Q: How does the starting antibody Fv sit on its target, a DUF3221 domain-containing protein from Bacillaceae?

Target: MKKYLIFSFILFFLLPTGCSVKGEYDIKGTVMEVESSSILVEDEKLGLIWLSLPDGTDGRDFEKGQSVTVWTDGKVRESYPLQGTALNIEIIK

Starting design: VH: EVQLVQSGAEVKKPGESLKISCKGSGYTFNNVLIGWVRQMPGKGLEWMGIIDLNRSQKRYSPSFQGQVTISADKSITTAYLQWSSLKASDTAMYYCARLYFGGSNTSIHWGQGTLVTVSS VL: DIVMTQTPLSSPVTLGQPASISCRSSQSLDDDNGNSSLYWLQQRPGQPPRLLIYEASNRASGVPDRFSGSGAGTDFTLKISRVEAEDVGVYYCMQNYKGPITFGGGTKVEIK

In silico complex, binder last:
Amino acid sequence: MKKYLIFSFILFFLLPTGCSVKGEYDIKGTVMEVESSSILVEDEKLGLIWLSLPDGTDGRDFEKGQSVTVWTDGKVRESYPLQGTALNIEIIK
Amino acid sequence: EVQLVQSGAEVKKPGESLKISCKGSGYTFNNVLIGWVRQMPGKGLEWMGIIDLNRSQKRYSPSFQGQVTISADKSITTAYLQWSSLKASDTAMYYCARLYFGGSNTSIHWGQGTLVTVSS
Amino acid sequence: DIVMTQTPLSSPVTLGQPASISCRSSQSLDDDNGNSSLYWLQQRPGQPPRLLIYEASNRASGVPDRFSGSGAGTDFTLKISRVEAEDVGVYYCMQNYKGPITFGGGTKVEIK
Repeated sequence: MKKYLIFSFILFFLLPTGCSVKGEYDIKGTVMEVESSSILVEDEKLGLIWLSLPDGTDGRDFEKGQSVTVWTDGKVRESYPLQGTALNIEIIK
Repeated sequence: EVQLVQSGAEVKKPGESLKISCKGSGYTFNNVLIGWVRQMPGKGLEWMGIIDLNRSQKRYSPSFQGQVTISADKSITTAYLQWSSLKASDTAMYYCARLYFGGSNTSIHWGQGTLVTVSS
Repeated sequence: DIVMTQTPLSSPVTLGQPASISCRSSQSLDDDNGNSSLYWLQQRPGQPPRLLIYEASNRASGVPDRFSGSGAGTDFTLKISRVEAEDVGVYYCMQNYKGPITFGGGTKVEIK
């Protein structure tokens, strides 16, 4: 869930149906492990979470130690480690 | 190879305190989950709790919450299991395990066990 | 907590014959990808446990192919196609679908 949404830009192009501003990220953390279809991220609040990657994203394109911001579907399964689904991921360092 | 070496067997009396250790060695541990497992004489396995070594975050199984303390020292890759006051019913074998649940790379490495005997 | 129930409690087997161990969970262990967070452990006499099968059906490294796992949802099976002397021990199912991790009660395999 986005923490807040700004819906105040681009008046004549942006009809509500076709556009939303990418909200605030759900997870910010360090990549701790990489697999082909998932990455393990250590989030300051959640701790360790495996994030399934969206189609077309290969986890091996990430490296241990990278900082990332992640947008999720908001669902977390409480296994060890936690498990969730990434909808979008951006490398910040 | 990852190895877990536990502290030696202990013989204690009821009411005494105890802290046993589980030291990892081999490859560098990143994002390590260490679990503690109790096996009472002639019985099955019971998860006691789990600790994330990086954050020292821990979760206990409900029957062990408040009964033991799990802790860690990341700088020496060591996890600990501790009792403030032992009971005869604490007599058991205690295992530590390094846990990796990562698809095809899933692995569990076990310590050799620490036998704790609490005689009344 | 997810309850894991194993049957039988004891499985005496003639050397070279098959063994089959059942594990049932109190709720589904399946994720959205069709994988099950169900694991099989072997504990030989006097030894720590050893991972045999991960995610219901995949053999861990170094595990002989006479061990196979199957099942999904709430019902899982471990099979040993031809029991050998070194297979004597106690077998446990384990789940990591949802914390806390829980075990089945164990099944003792022994040679009769």

A: Every structure and binding effect here is computed, not measured. With each chain numbered sequentially, light CDR3 lies along the target loop from Arg77 to Tyr80, and heavy Leu33, Ile50 and Arg59 help surround that tyrosine. Heavy CDR1 covers a hydrophobic patch on the target's strands, heavy CDR2 faces the acidic stretch from Glu42 to Glu44, and heavy CDR3 reaches target Glu33 and Trp50.

Q: The first round is heavy N54S, in CDR2, where the asparagine hydrogen-bonds to target Glu42. What happens?

A: Predicted binding is about the same, so the baseline stays. Serine rests against target Tyr80 instead, while heavy Leu33 loses its packing with target Leu48, and light Asn96 with Tyr80. The Glu42 bond seems replaceable.

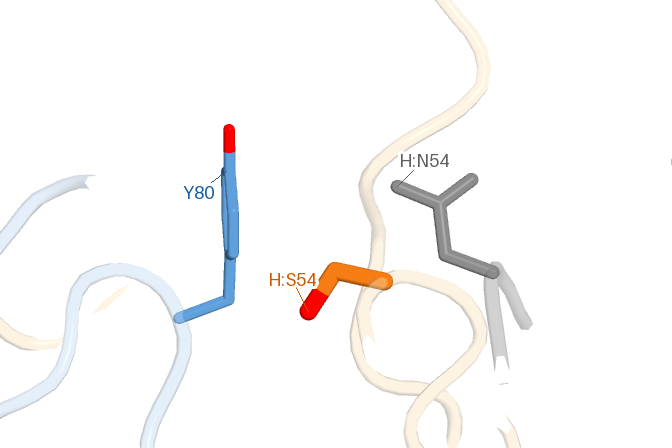
Heavy N54S near target Tyr80, with the old binder laid onto the new pose, the old side chain gray, the new one orange and target residues blue. Here and below, any dashes link polar atoms that lie close in one sampled model; the description keeps to bonds found in a majority of the models.

Q: Light Tyr97, in CDR3, lies against target Arg77 and hydrogen-bonds to it through the backbone. What about Y97D?

A: The calculation strongly disfavors it, and no reliable pose emerges. Although aspartate could pair with arginine, it probably cannot replace the broad surface of a ring.

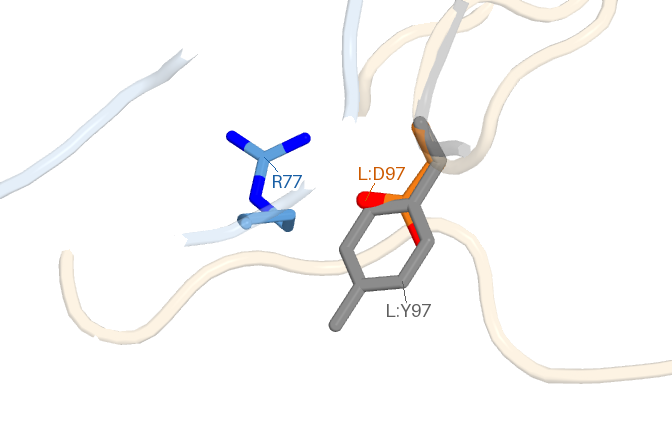
Light Y97D near target Arg77, with the variant laid onto the earlier design's pose.

Q: And heavy Y100H, in CDR3, where the tyrosine leans on target Glu33?

A: The calculation has no real preference, and tyrosine stays. Histidine only grazes target Glu33 and Trp50, suggesting that the original packing contributes little.

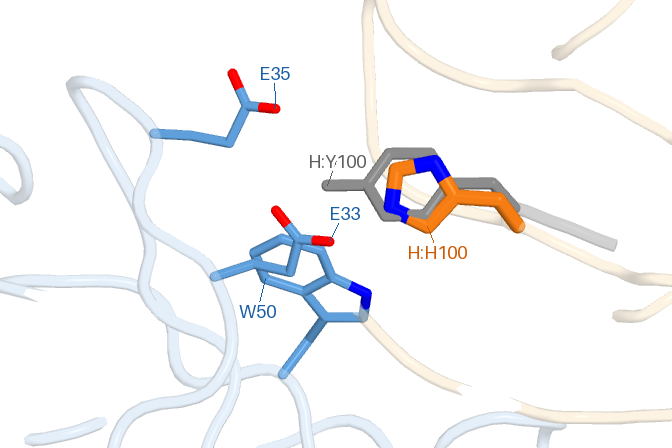
Heavy Y100H with target Glu33, Glu35 and Trp50.

Q: Light Pro100, in CDR3, just brushes target Tyr80. How does P100I fare?

A: It is predicted to bind far worse, with no dependable placement on the target. So slight a contact does not explain that. Proline restricts the backbone and may hold the loop in the shape its neighbors need.

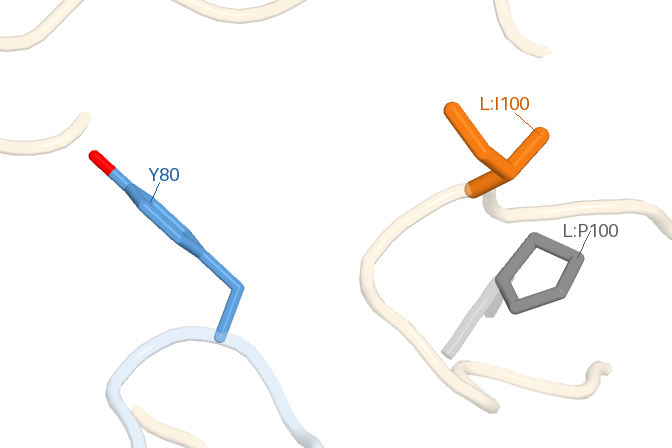
Light P100I with target Tyr80.

Q: Next door, light Gly99 shares a backbone-to-backbone hydrogen bond with target Glu78. What does G99R do?

A: This change is disfavored by the calculation, and the pose becomes uncertain. Arginine complements glutamate in charge, but the close backbone approach may depend on glycine's small size or conformational freedom.

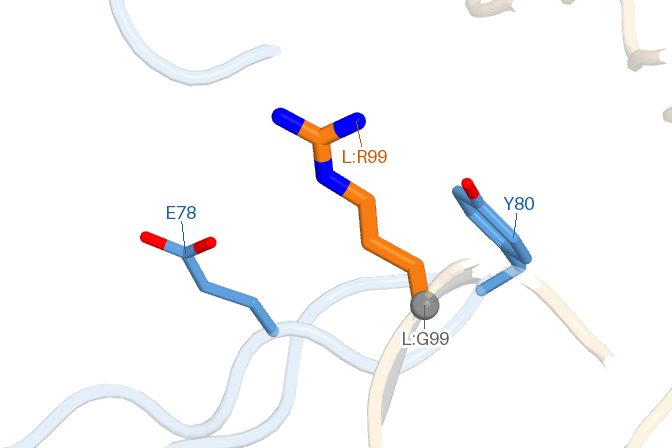
Light G99R near target Glu78 and Tyr80, with the variant laid onto the earlier design's pose.

Q: Heavy Asn31, in CDR1, sits on target Met32, Leu40 and Leu48. What comes of N31F?

A: It is predicted to bind better and becomes the baseline. Phenylalanine meets the same residues, and its nonpolar ring probably suits them better than a polar amide. Nearby, heavy Phe29 gains contact with target Glu33, while heavy Leu33 leaves target Tyr80.

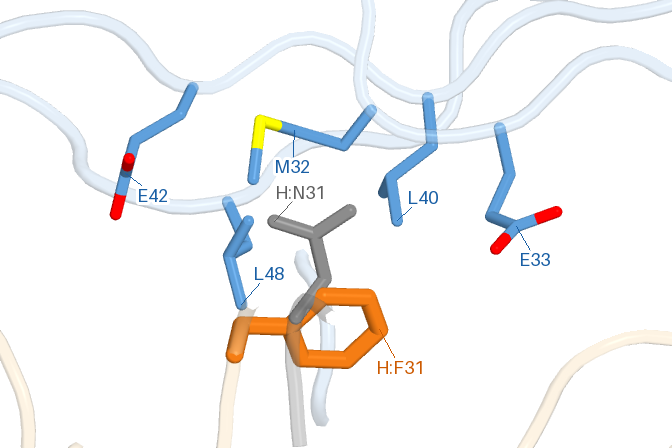
Heavy N31F with target Met32, Glu33, Leu40, Glu42 and Leu48.

Q: Its neighbor, heavy Asn30, skims target Met32. What about N30F?

A: Predicted binding hardly moves, so the change is dropped. The ring finds no lasting contact with the target, and heavy Phe29 loses its packing against target Glu33. Added hydrophobicity seems of little use without a surface to cover.

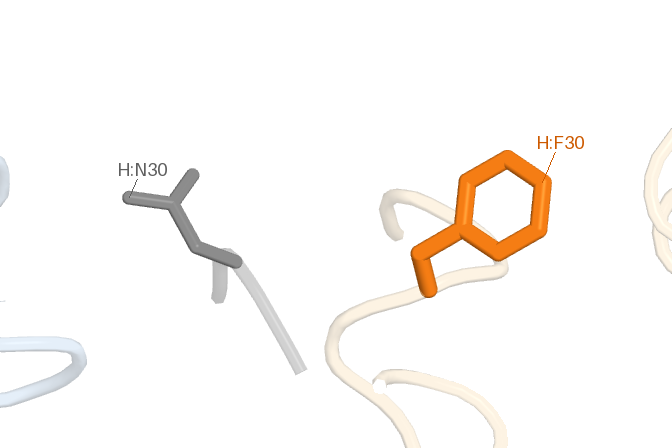
Heavy N30F, with the old binder laid onto the new pose and no target residue close enough to draw.

Q: This round returns to light Tyr97, against target Arg77. How does Y97F compare?

A: The two come out about level in the calculation, and tyrosine remains. Phenylalanine keeps both the packing and the backbone hydrogen bond. Taken with Y97D, this suggests that the ring matters and the hydroxyl is dispensable.

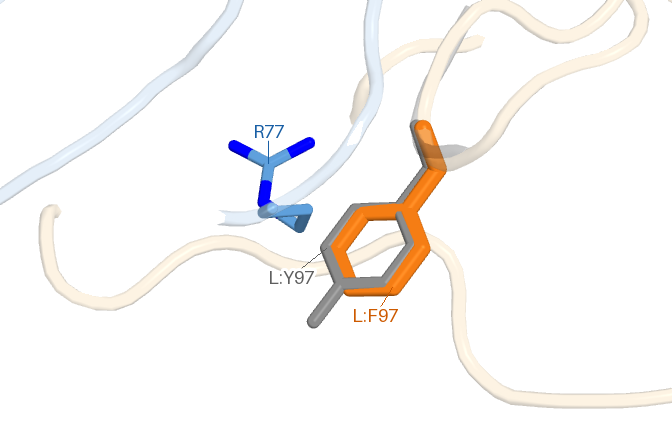
Light Y97F with target Arg77.

Q: Light Asn96, also in CDR3, presses against target Tyr80 and hydrogen-bonds to its backbone. What happens with N96T?

A: Binding is predicted to be far worse, and there is no trustworthy pose to inspect. Threonine is also polar, but it is shorter and branches near the backbone, so it may be unable to reproduce the amide's bond.

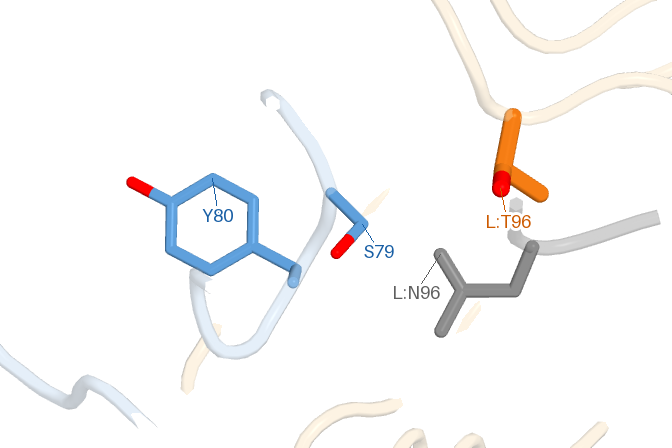
Light N96T with target Ser79 and Tyr80.

Q: And heavy L33I, in CDR1, where leucine touches target Leu48 and Pro81?

A: It is neither favored nor disfavored by the calculation, so leucine stays. Isoleucine keeps both contacts, and light Asn33 gains a hydrogen bond to target Ser52. Either aliphatic shape appears to fit.

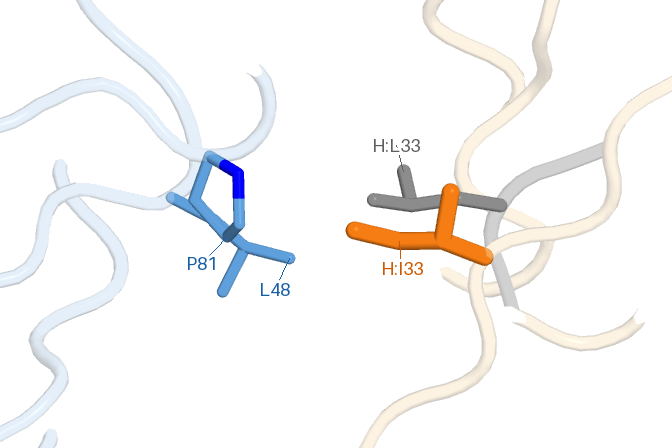
Heavy L33I with target Leu48 and Pro81.

Q: In the same loop, heavy Phe29 rests on target Glu33. What does F29N do?

A: The calculation favors it, and it joins N31F in the baseline. Asparagine still lies against Glu33 and now hydrogen-bonds to it, plausibly a better match for a carboxylate than a nonpolar ring.

Other shifts may contribute. Heavy Tyr100 gains a hydrogen bond to target Glu35, and heavy Asp52 is no longer close to the like charge of target Glu42. Heavy Phe31 trades target Met32 for Pro81, and heavy Leu33 trades target Leu48 for Tyr80.

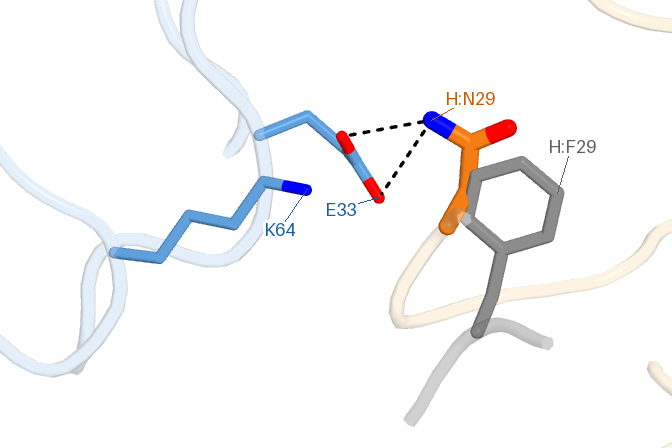
Heavy F29N with target Glu33 and Lys64.

Q: Heavy Gly103, in CDR3, has no consistent contact with the target. How does G103P fare?

A: Predicted to bind better, it is carried into the baseline. Proline nestles against target Glu35 and Trp50, so it probably adds useful surface and may also stiffen the loop. Heavy Phe31 returns from target Pro81 to Met32, heavy Leu33 moves from target Tyr80 to Leu48 and Pro81, and heavy Asn29 loses its packing with target Glu33 but keeps the hydrogen bond.

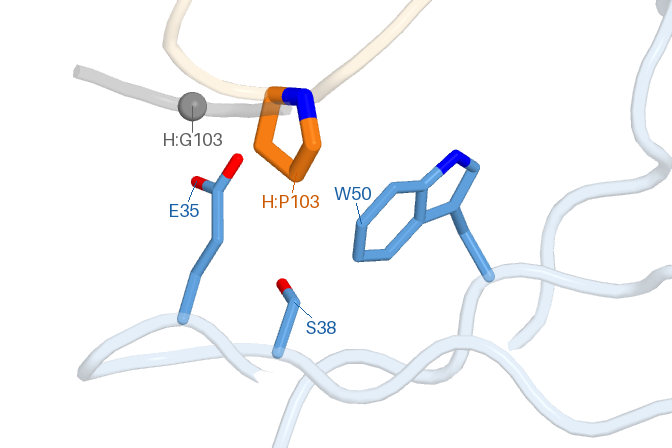
Heavy G103P with target Glu35, Ser38 and Trp50.

Q: Heavy Asn30 now lightly touches target Met32 and Lys64. What about N30Y?

A: The prediction is essentially unchanged, and the baseline holds. Tyrosine settles against both residues, but heavy Phe31 loses contact with target Glu33, which may offset the gain. Neither aromatic tried here offers a computed advantage.

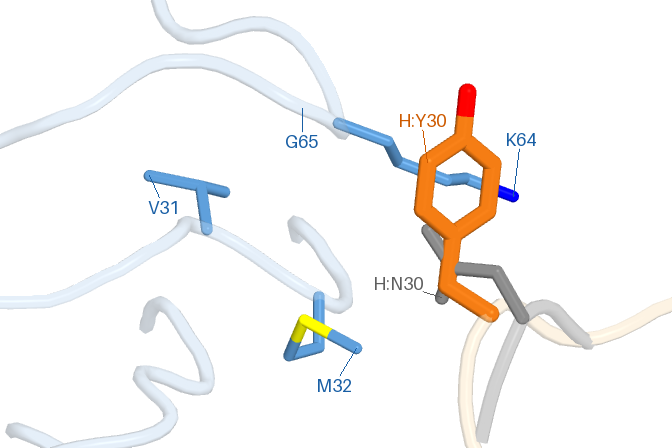
Heavy N30Y with target Val31, Met32, Lys64 and Gly65.

Q: Heavy Phe101, in CDR3, makes a backbone hydrogen bond to target Trp50. What follows from F101Q?

A: The variant is predicted to bind worse and is set aside. Glutamine keeps that bond, so the contacts do not explain the decline. The ring may help shape the loop or fill space at the interface.

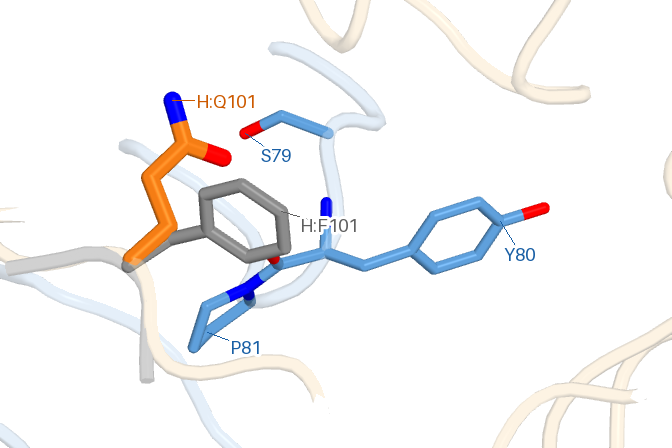
Heavy F101Q with target Ser79, Tyr80 and Pro81.

Q: Light Asp31, in CDR1, makes only glancing contact with target Arg77. And D31P?

A: It makes little difference to the calculation, so aspartate stays. Proline is just as marginal against Arg77, and heavy Gln57 loses a hydrogen bond to the backbone of target Lys45. The negative charge here seems to add little.

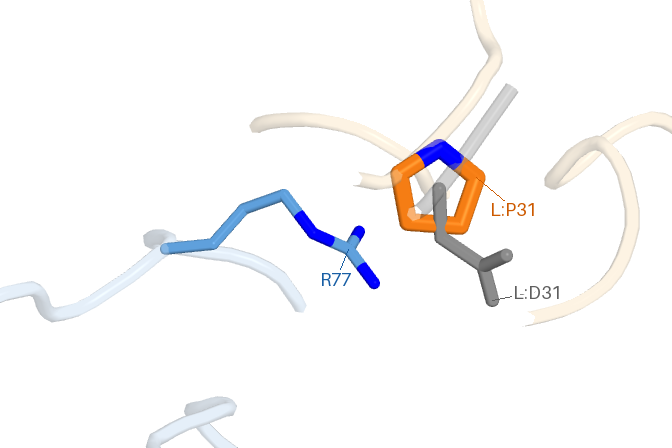
Light D31P with target Arg77.

Q: Which design comes out best overall?

A: The one carrying heavy F29N/N31F/G103P, with the light chain unchanged. It is predicted to bind far better than the start, and its interface is modelled with confidence.

Final design: VH: EVQLVQSGAEVKKPGESLKISCKGSGYTNNFVLIGWVRQMPGKGLEWMGIIDLNRSQKRYSPSFQGQVTISADKSITTAYLQWSSLKASDTAMYYCARLYFGPSNTSIHWGQGTLVTVSS VL: DIVMTQTPLSSPVTLGQPASISCRSSQSLDDDNGNSSLYWLQQRPGQPPRLLIYEASNRASGVPDRFSGSGAGTDFTLKISRVEAEDVGVYYCMQNYKGPITFGGGTKVEIK

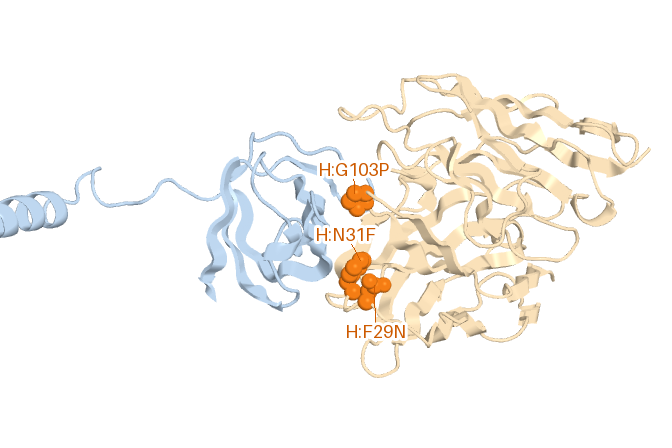
The whole final complex, with the target pale blue, the binder pale orange and the side chains that differ from the start as orange spheres.

Q: What does this target want from a binder?

A: On the heavy chain, the predictions favor a hydrophobic ring at 31 over target Met32, Leu40 and Leu48, a small hydrogen-bond donor at 29 for target Glu33, and proline at 103 against target Glu35 and Trp50. They accept leucine or isoleucine at 33 and prefer phenylalanine to glutamine at 101. The changes tried at heavy 30, 54 and 100 and at light 31 bring no clear benefit.

They also favor preserving light CDR3 along the target loop from Arg77 to Tyr80, with asparagine at 96, an aromatic at 97, glycine at 99 and proline at 100. They argue against threonine at 96, isoleucine at 100, and trading the ring or the glycine for a seemingly complementary charge. Along that loop, shape and backbone hydrogen bonds appear to count for more than charge pairing.